Substitutions in a minibinder for an RNA 2',3'-cyclic phosphodiesterase

The target, RNA 2',3'-cyclic phosphodiesterase from Sporosarcina (possibly one domain of it): MAQHYFIGITAADSASELAEKFRVKYLLKEKYKVLPHKDDLHITMRYIGEMNEKSAEMLISSLHKIASDHPCFSTSLTGLEFFGSSTGPRVVYLSVKKVNAMCNLQRQIARRTEKILDLEKDTRFVPHVTIAKKRKTADKMQLVKEEIIPIPIHINGFTLFKINPNVIPSYESIEYFPLKKS

The starting binder, 70 residues long: MSSEASFTFEEAKELARRVYGRNSPAVNGFKSIEDIVEFADEYDDAFEDFLPQLDERELEIYEELMDLRE

Modelled complex:
Amino acid sequence: MAQHYFIGITAADSASELAEKFRVKYLLKEKYKVLPHKDDLHITMRYIGEMNEKSAEMLISSLHKIASDHPCFSTSLTGLEFFGSSTGPRVVYLSVKKVNAMCNLQRQIARRTEKILDLEKDTRFVPHVTIAKKRKTADKMQLVKEEIIPIPIHINGFTLFKINPNVIPSYESIEYFPLKKS
Amino acid sequence: MSSEASFTFEEAKELARRVYGRNSPAVNGFKSIEDIVEFADEYDDAFEDFLPQLDERELEIYEELMDLRE
């Protein structure tokens, strides 16, 4: 079984109440096979996939350097959106405001990760917190994109996660990278 | 001429290489669309995070792969 990793920001405390509100409003439990566990709610900064121990050591060192120089910042949850077919989306998510500090951090993480692991460069970043995925049916849905009064999210660090498929919660924290306090 | 198949195995494998890494031993070992479907279902987090970067053709392939899951 391959060991997969990603770099992300936990959103359990900031997003779980809003996630449950939308899951109830749109009956997402009835429509989707997977509603991520509270402790698995997150914003992905860069997906990694497989990596060997030497590459992991190099990456962790570089991520600590990035984090030590990047200030903490705030962003917000801004609404409900989805990816995929407009009549039956496969991923339903909470939208995250794409503030300059978040883009800067994401760019540094992604650039360094891609260089160390020889990954293809990603050119689009859409920060989000998935709340439902793996559609149960192809039947058309009455899902509507919504804007909300923004809910603040304070970003104090990011995490290297290991993915444990078929275990709930699925994401294991390998290393935490605290941002620079100012 | 035209086929009713939306995509070929090689198209789907190329998408998997983009999402999971061109050096992935698992992806390079795929021999069928079923291999891709099973792997993508187990490690769906990669496609989820990569979805915003997929062009229209790649998204079509992804949607059909996920439909084949069951």
């Amino acid at each position: 079984m391959a060991q997969h990793y990603f770099i992300g920001i936990t959103a359990a405390d900031s997003a779980s109440e809003l996630a449950e509100k939308f899951r109830v409003k749109y009956l997402l439990k009835e429509k989707y096979k997977v509603l991520p566990h509270k402790d698995d709610l997150h914003i992905t900064m860069r997906y990694i996939g497989e990596m060997n121990e030497k590459s992991a050591e190099m990456l962790i060192s570089s991520l600590h350097k990035i984090a030590s120089d990047h200030p903490c910042f705030s962003t917000s949850l801004t609404g409900l959106e989805f990816f995929g077919s407009s009549t039956g989306p496969r991923v339903v998510y909470l939208s995250v405001k794409k503030v300059n500090a978040m883009c800067n951090l994401q760019r540094q993480i992604a650039r360094r990760t891609e260089k160390i692991l020889d990954l293809e460069k990603d050119t689009r970043f859409v920060p989000h917190v998935t709340i439902a995925k793996k559609r149960k049916t192809a039947d058309k849905m009455q899902l509507v994109k919504e804007e909300i009064i923004p809910i603040p999210i304070h970003i104090n660090g990011f995490t290297l996660f290991k993915i444990n498929p078929n275990v709930i919660p699925s994401y294991e924290s390998i290393e935490y990278f605290p941002l620079k306090k100012s | 001429m035209s086929s009713e198949a939306s995509f070929t195995f090689e198209e789907a494998k190329e998408l998997a290489r983009r999402v999971y890494g061109r050096n992935s031993p698992a992806v390079n070992g795929f021999k069928s669309i079923e291999d891709i479907v099973e792997f993508a279902d187990e490690y769906d987090d990669a496609f989820e995070d990569f979805l915003p970067q997929l062009d229209e053709r790649e998204l079509e392939i992804y949607e059909e792969l996920m439909d084949l899951r069951e």

The target's site spans strands bearing His4, Thr44 to Tyr47, Phe83, Arg90 and Lys133, and loops bearing Glu50, Asp118 to Val126, Lys134 and Pro165. Every structure here is computed, and every gain, loss or tie in binding is likewise an estimate rather than a measurement. Each trial alters the template, meaning the best design so far, and is compared with it.

Trial 1. Problem: Does E63A strengthen predicted binding to the target? Solution: No, it stays about the same. Glu63, in the binder's fifth helix, lies against target Arg90 and forms a salt bridge with it. Alanine keeps only the backbone hydrogen bond, and binder Met66 also loses touch with Arg90. The salt bridge appears dispensable, and the template is unchanged.

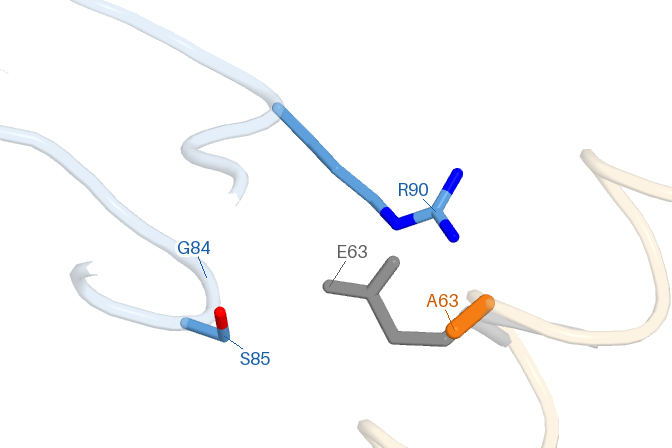
E63A beside target Gly84, Ser85 and Arg90, with the old side chain gray, the new one orange and target residues blue. Each close-up shows one of several predicted models, with close polar atoms joined by dashes; a bond that most other predictions lack is treated as absent in the text.

Trial 2. Problem: If the variant with R18L, D41P and A46Y were made, would it be expected to lose grip? Solution: Yes, its predicted grip would loosen. In the template, binder Arg18 rests on target Glu120, Asp41 pairs with target Lys134, and Ala46 sits against target Tyr47. The variant cannot be placed reliably, so its contacts are unknown. Lost charges, a helix strained by proline or crowding by tyrosine could each contribute. None of the substitutions is kept.

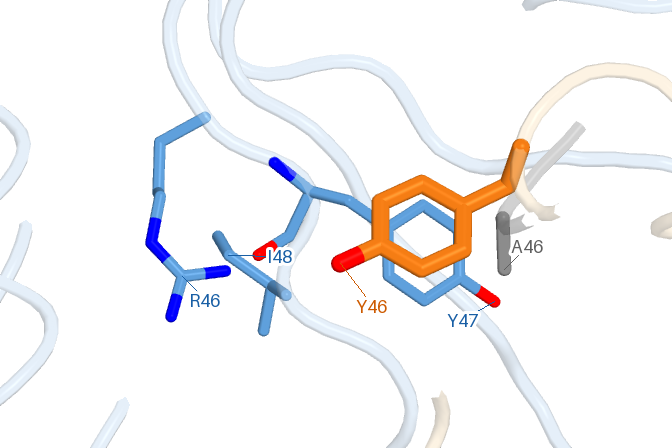
A46Y, with the variant laid onto the template's pose, near target Arg46, Tyr47 and Ile48.

Trial 3. Problem: Briefly, N23R and predicted binding? Solution: No real effect. Asn23, in a binder loop, only grazes target Asp118, whereas arginine lies against it and makes a salt bridge. Water may compete for these charges, leaving little net gain. The template keeps asparagine.

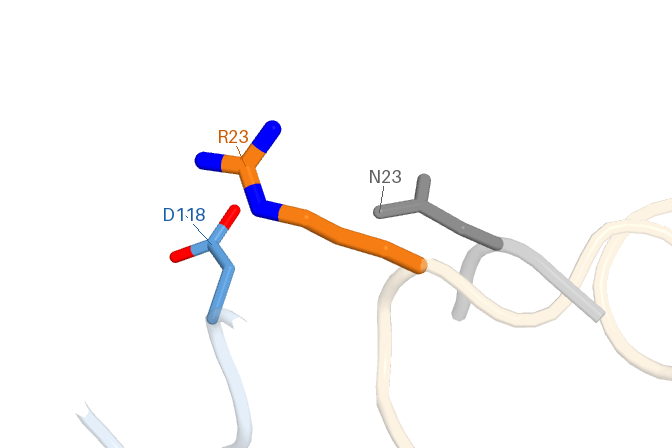
N23R beside target Asp118.

Trial 4. Problem: Tighter or looser binding after A26T? Solution: Tighter, by prediction. Ala26, in the binder's second helix, hardly reaches target Glu50. Threonine brings a hydroxyl and hydrogen-bonds to that residue, which plausibly steadies this part of the interface. Elsewhere, binder Tyr43, Pro52 and Gln53 gain contacts with target Ile163, Arg124 and Thr123, respectively. This variant becomes the template.

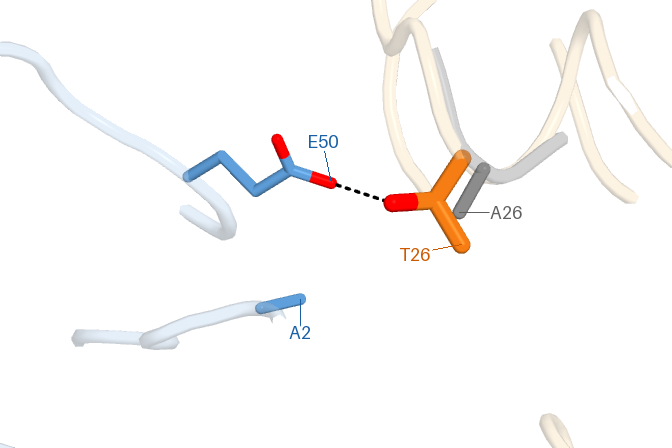
A26T near target Ala2 and Glu50.

Trial 5. Problem: Does M66D strengthen computed binding? Solution: No, it remains much as it was. Met66, in the binder's fifth helix, leans on target Arg90. Aspartate keeps that contact and adds a salt bridge, but binder Glu63 and Glu70 lose theirs to the same arginine. The acids seem merely to trade a partner, although binder Glu48 also gains a bridge to target Lys133. Methionine stays.

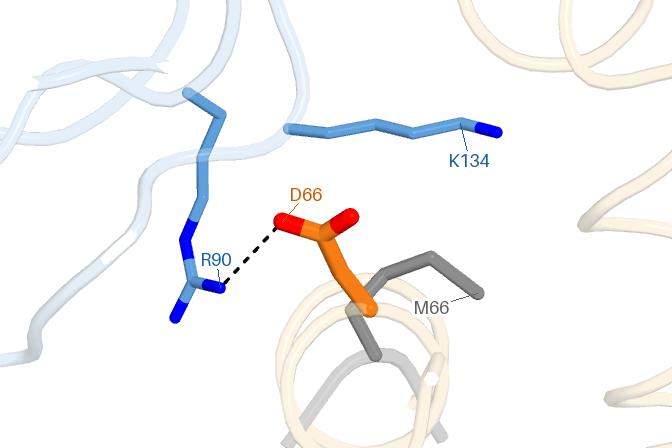
M66D near target Arg90 and Lys134.

Trial 6. Problem: If the E63N variant were made, would it lose grip in the model? Solution: No, its predicted grip stays about the same. Asparagine still lies against target Arg90, with side-chain and backbone hydrogen bonds replacing the salt bridge. As with alanine, removing the charge at binder position 63 appears to cost little. The template is unchanged.

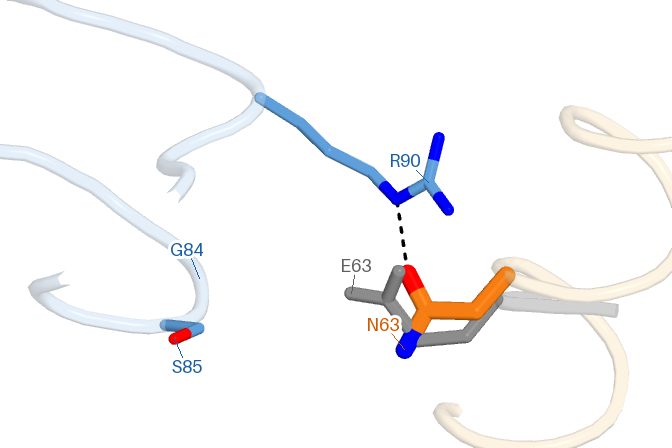
E63N near target Gly84, Ser85 and Arg90.

Trial 7. Problem: Briefly, D49F and predicted binding? Solution: Improves it greatly. Asp49, in the binder's fourth helix, touches and hydrogen-bonds to target Thr44. Phenylalanine gives up that bond but nestles against target Thr44, Met45, Arg46, Tyr47 and Asp122. The ring probably fills space that aspartate leaves open, and it also removes a negative charge near Asp122. Among smaller shifts, binder Glu48 leaves target Val91 and bridges to Lys133. D49F joins the template.

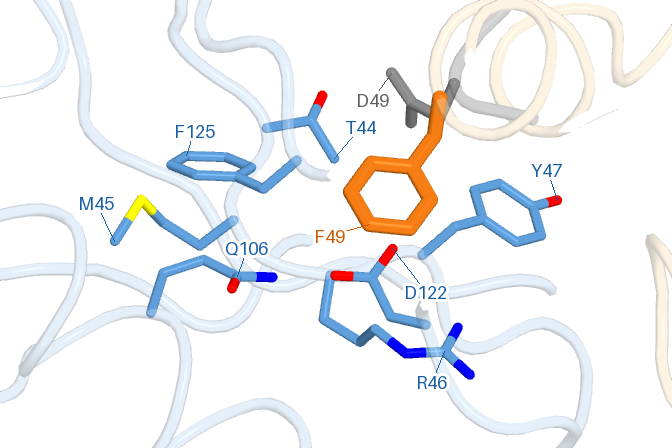
D49F among target Thr44, Met45, Arg46, Tyr47 and Asp122.

Trial 8. Problem: Tighter or looser predicted binding after Q53N? Solution: Neither, really. Gln53, in the binder's fourth helix, hydrogen-bonds along the target loop from Asp122 to Arg124. The shorter asparagine preserves those bonds, though it no longer rests on Asp122. Binder Pro52 trades a backbone hydrogen bond to target Arg124 for close packing. Either amide seems adequate, and glutamine stays.

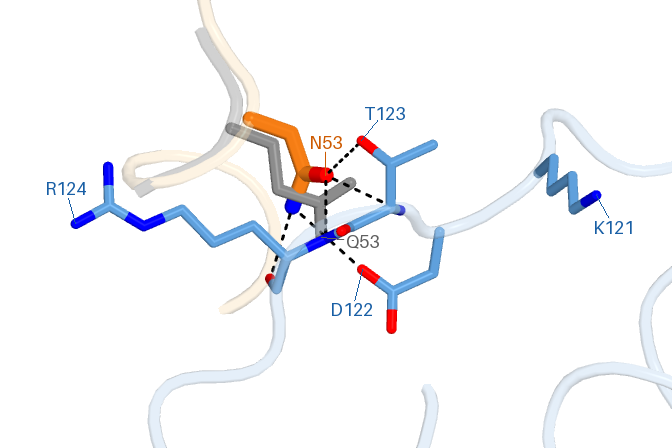
Q53N beside target Asp122, Thr123 and Arg124.

Trial 9. Problem: Does D41E strengthen modelled binding? Solution: No, it holds about level. Asp41, in the binder's third helix, meets target Lys134 through a salt bridge and a backbone hydrogen bond. Glutamate retains both and also lies along the lysine. The extra length apparently adds little, so the template keeps aspartate.

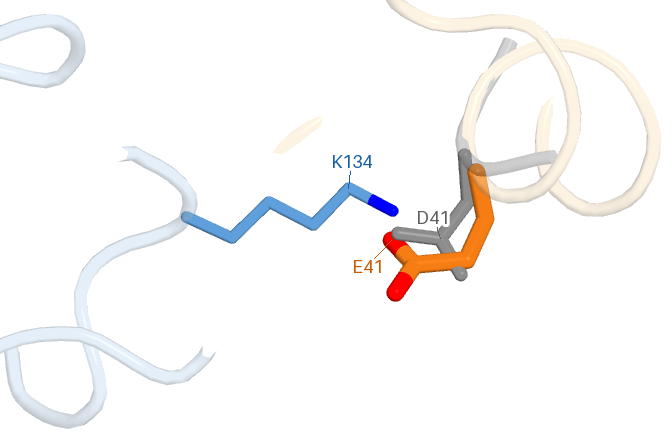
D41E beside target Lys134.

Trial 10. Problem: If the variant with E42T, L51I and E70R were made, would it be expected to lose grip? Solution: No, its predicted grip would tighten. Binder Thr42 touches target Pro165, as glutamate does, and Ile51 takes over leucine's contact with target Phe83. At the binder's tail, Glu70 brushes target Arg90, Arg135 and Ala138, while Arg70 only brushes Lys33. Binder Tyr43 gains contact with target Met1 and Pro52 with Arg124, but Met66 leaves Arg90. These shifts do not clearly explain the gain, and no single substitution can be credited. All three enter the template.

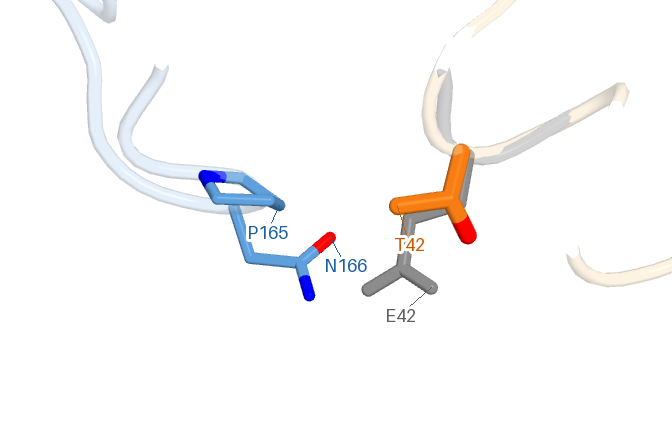
E42T near target Pro165 and Asn166.

Trial 11. Problem: Briefly, R18K and computed binding? Solution: Essentially no effect. Arg18, in the binder's first helix, rests against target Glu120, and lysine does the same. Both are long and positively charged, which may make them interchangeable here. Arginine stays.

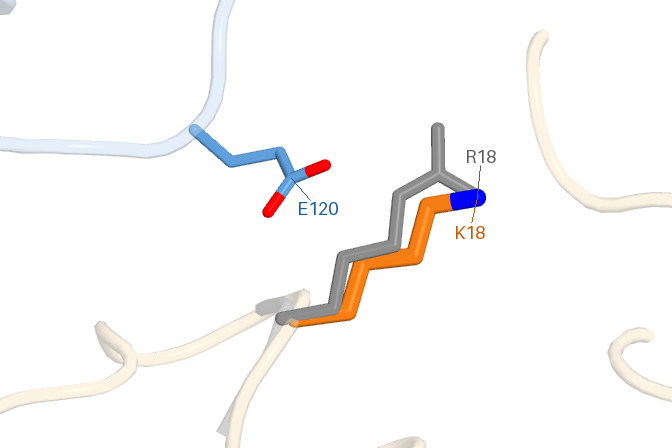
R18K beside target Glu120.

Trial 12. Problem: Tighter or looser binding after P25E? Solution: Neither, in the prediction. Pro25, in the binder's second helix, only skims target Glu50, as does glutamate. The like charges probably meet too loosely to matter. Binder Asp45 slips off target Ile163 without evident cost. The template is unchanged.

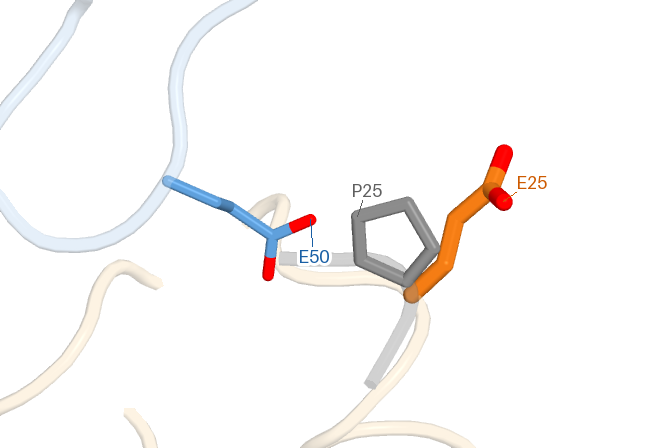
P25E near target Glu50.

Trial 13. Problem: Do D41P, F49Y and D67E together strengthen predicted binding? Solution: No, it gets much weaker. Binder Pro41 loses aspartate's salt bridge and backbone hydrogen bond to target Lys134. In the binder's fifth helix, Glu67 loses aspartate's bridges to target Arg90 and Arg135. Binder Tyr49 keeps phenylalanine's contacts and adds hydrogen bonds to target Asp122 and the Met45 backbone. The lost bridges are a plausible cause, and D41P also appears in trial 2, but it is never tested alone. A cost for burying tyrosine's hydroxyl cannot be excluded either. None is carried forward.

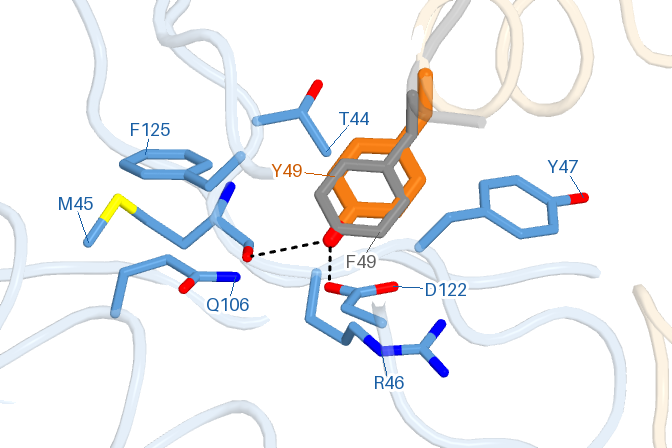
F49Y among target Thr44, Met45, Arg46, Tyr47 and Asp122.

Trial 14. Problem: If Q53N were made on the present template, would it lose grip in the model? Solution: No, its predicted grip hardly changes. Binder Asn53 gives up glutamine's contacts with target Asp122 and its bond to the Thr123 side chain, but hydrogen-bonds to the backbone of Thr123 and Arg124. Holding that backbone may be enough. Glutamine stays.

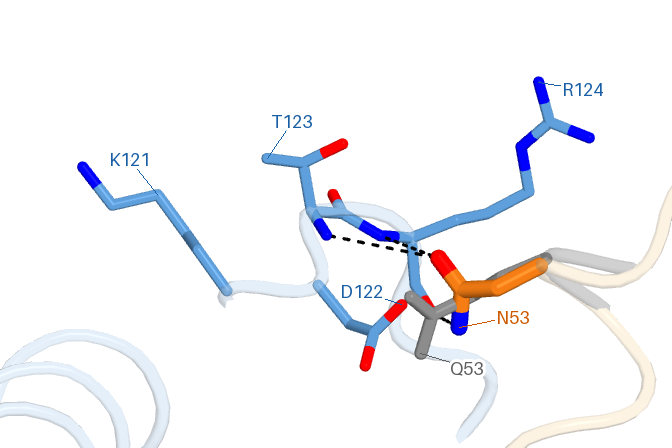
Q53N beside target Lys121, Asp122, Thr123 and Arg124.

Trial 15. Problem: Briefly, E63W and predicted binding? Solution: No appreciable effect. Binder Glu63 now simply lies against target Arg90, and tryptophan does likewise. Binder Glu48 gains contacts with target Val91 and His128, while Asp67 loses its bridge to target Arg135. With small, polar and aromatic replacements all neutral, position 63 looks permissive. The template is unchanged.

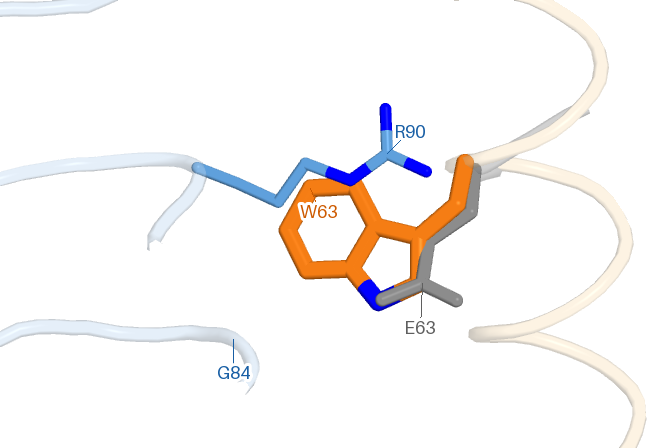
E63W near target Gly84 and Arg90.

Trial 16. Problem: Tighter or looser modelled binding after Y20M? Solution: Neither, really. Tyr20, in the binder's first helix, lies against target His4 and Tyr47. Flexible methionine keeps both contacts and also reaches target Gly49 and Glu50. Other shifts may offset that reach, as binder Glu48 gains a hydrogen bond to target His128 but loses its bridge to Lys133. Tyrosine stays.

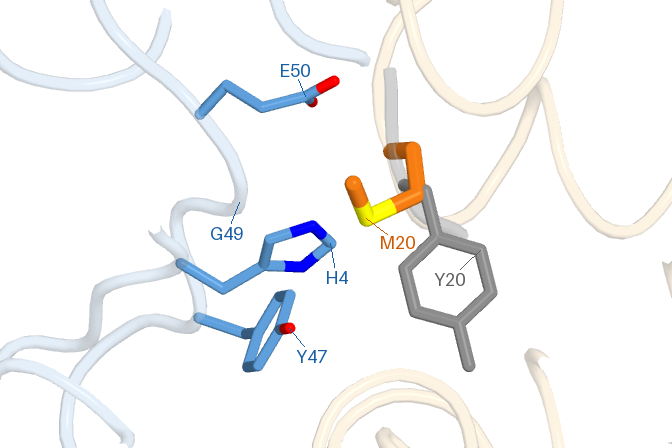
Y20M among target His4, Tyr47, Gly49 and Glu50.

The best design comes from trial 10 and carries A26T, E42T, D49F, L51I and E70R. It is predicted to bind far better than the starting binder, with a confidently modelled interface.

Its sequence: MSSEASFTFEEAKELARRVYGRNSPTVNGFKSIEDIVEFADTYDDAFEFFIPQLDERELEIYEELMDLRR

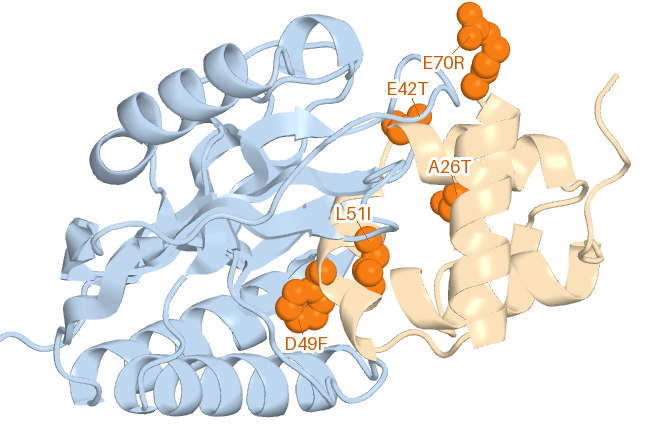
The final complex, with the target pale blue, the binder pale orange and side chains that differ from the start as orange spheres.

What does this target want from a binder? Above all, the predictions favor phenylalanine at binder position 49, against target Thr44 to Tyr47 and Asp122. They also favor threonine at 26, bonding to target Glu50. Thr42, Ile51 and Arg70 are favored only as a set.

In the modelled interface, binder acids at 41, 44, 45 and 48 face target Lys133 and Lys134, and Asp67 faces Arg90 and Arg135. Binder Tyr20, Phe39 and Tyr43 cover target His4, while Ile51 and Pro52 cover Phe83. Many of these are never varied, so their individual worth is unknown. Position 41 accepts either acid, 53 either amide, 18 either arginine or lysine, and 20 tyrosine or methionine.

The predictions offer no reward for new salt bridges at 23 or 66, or for bulk at 63. They argue against the combinations containing proline at 41, and suggest caution over any change that gives up the charge pairs at 41 and 67 together.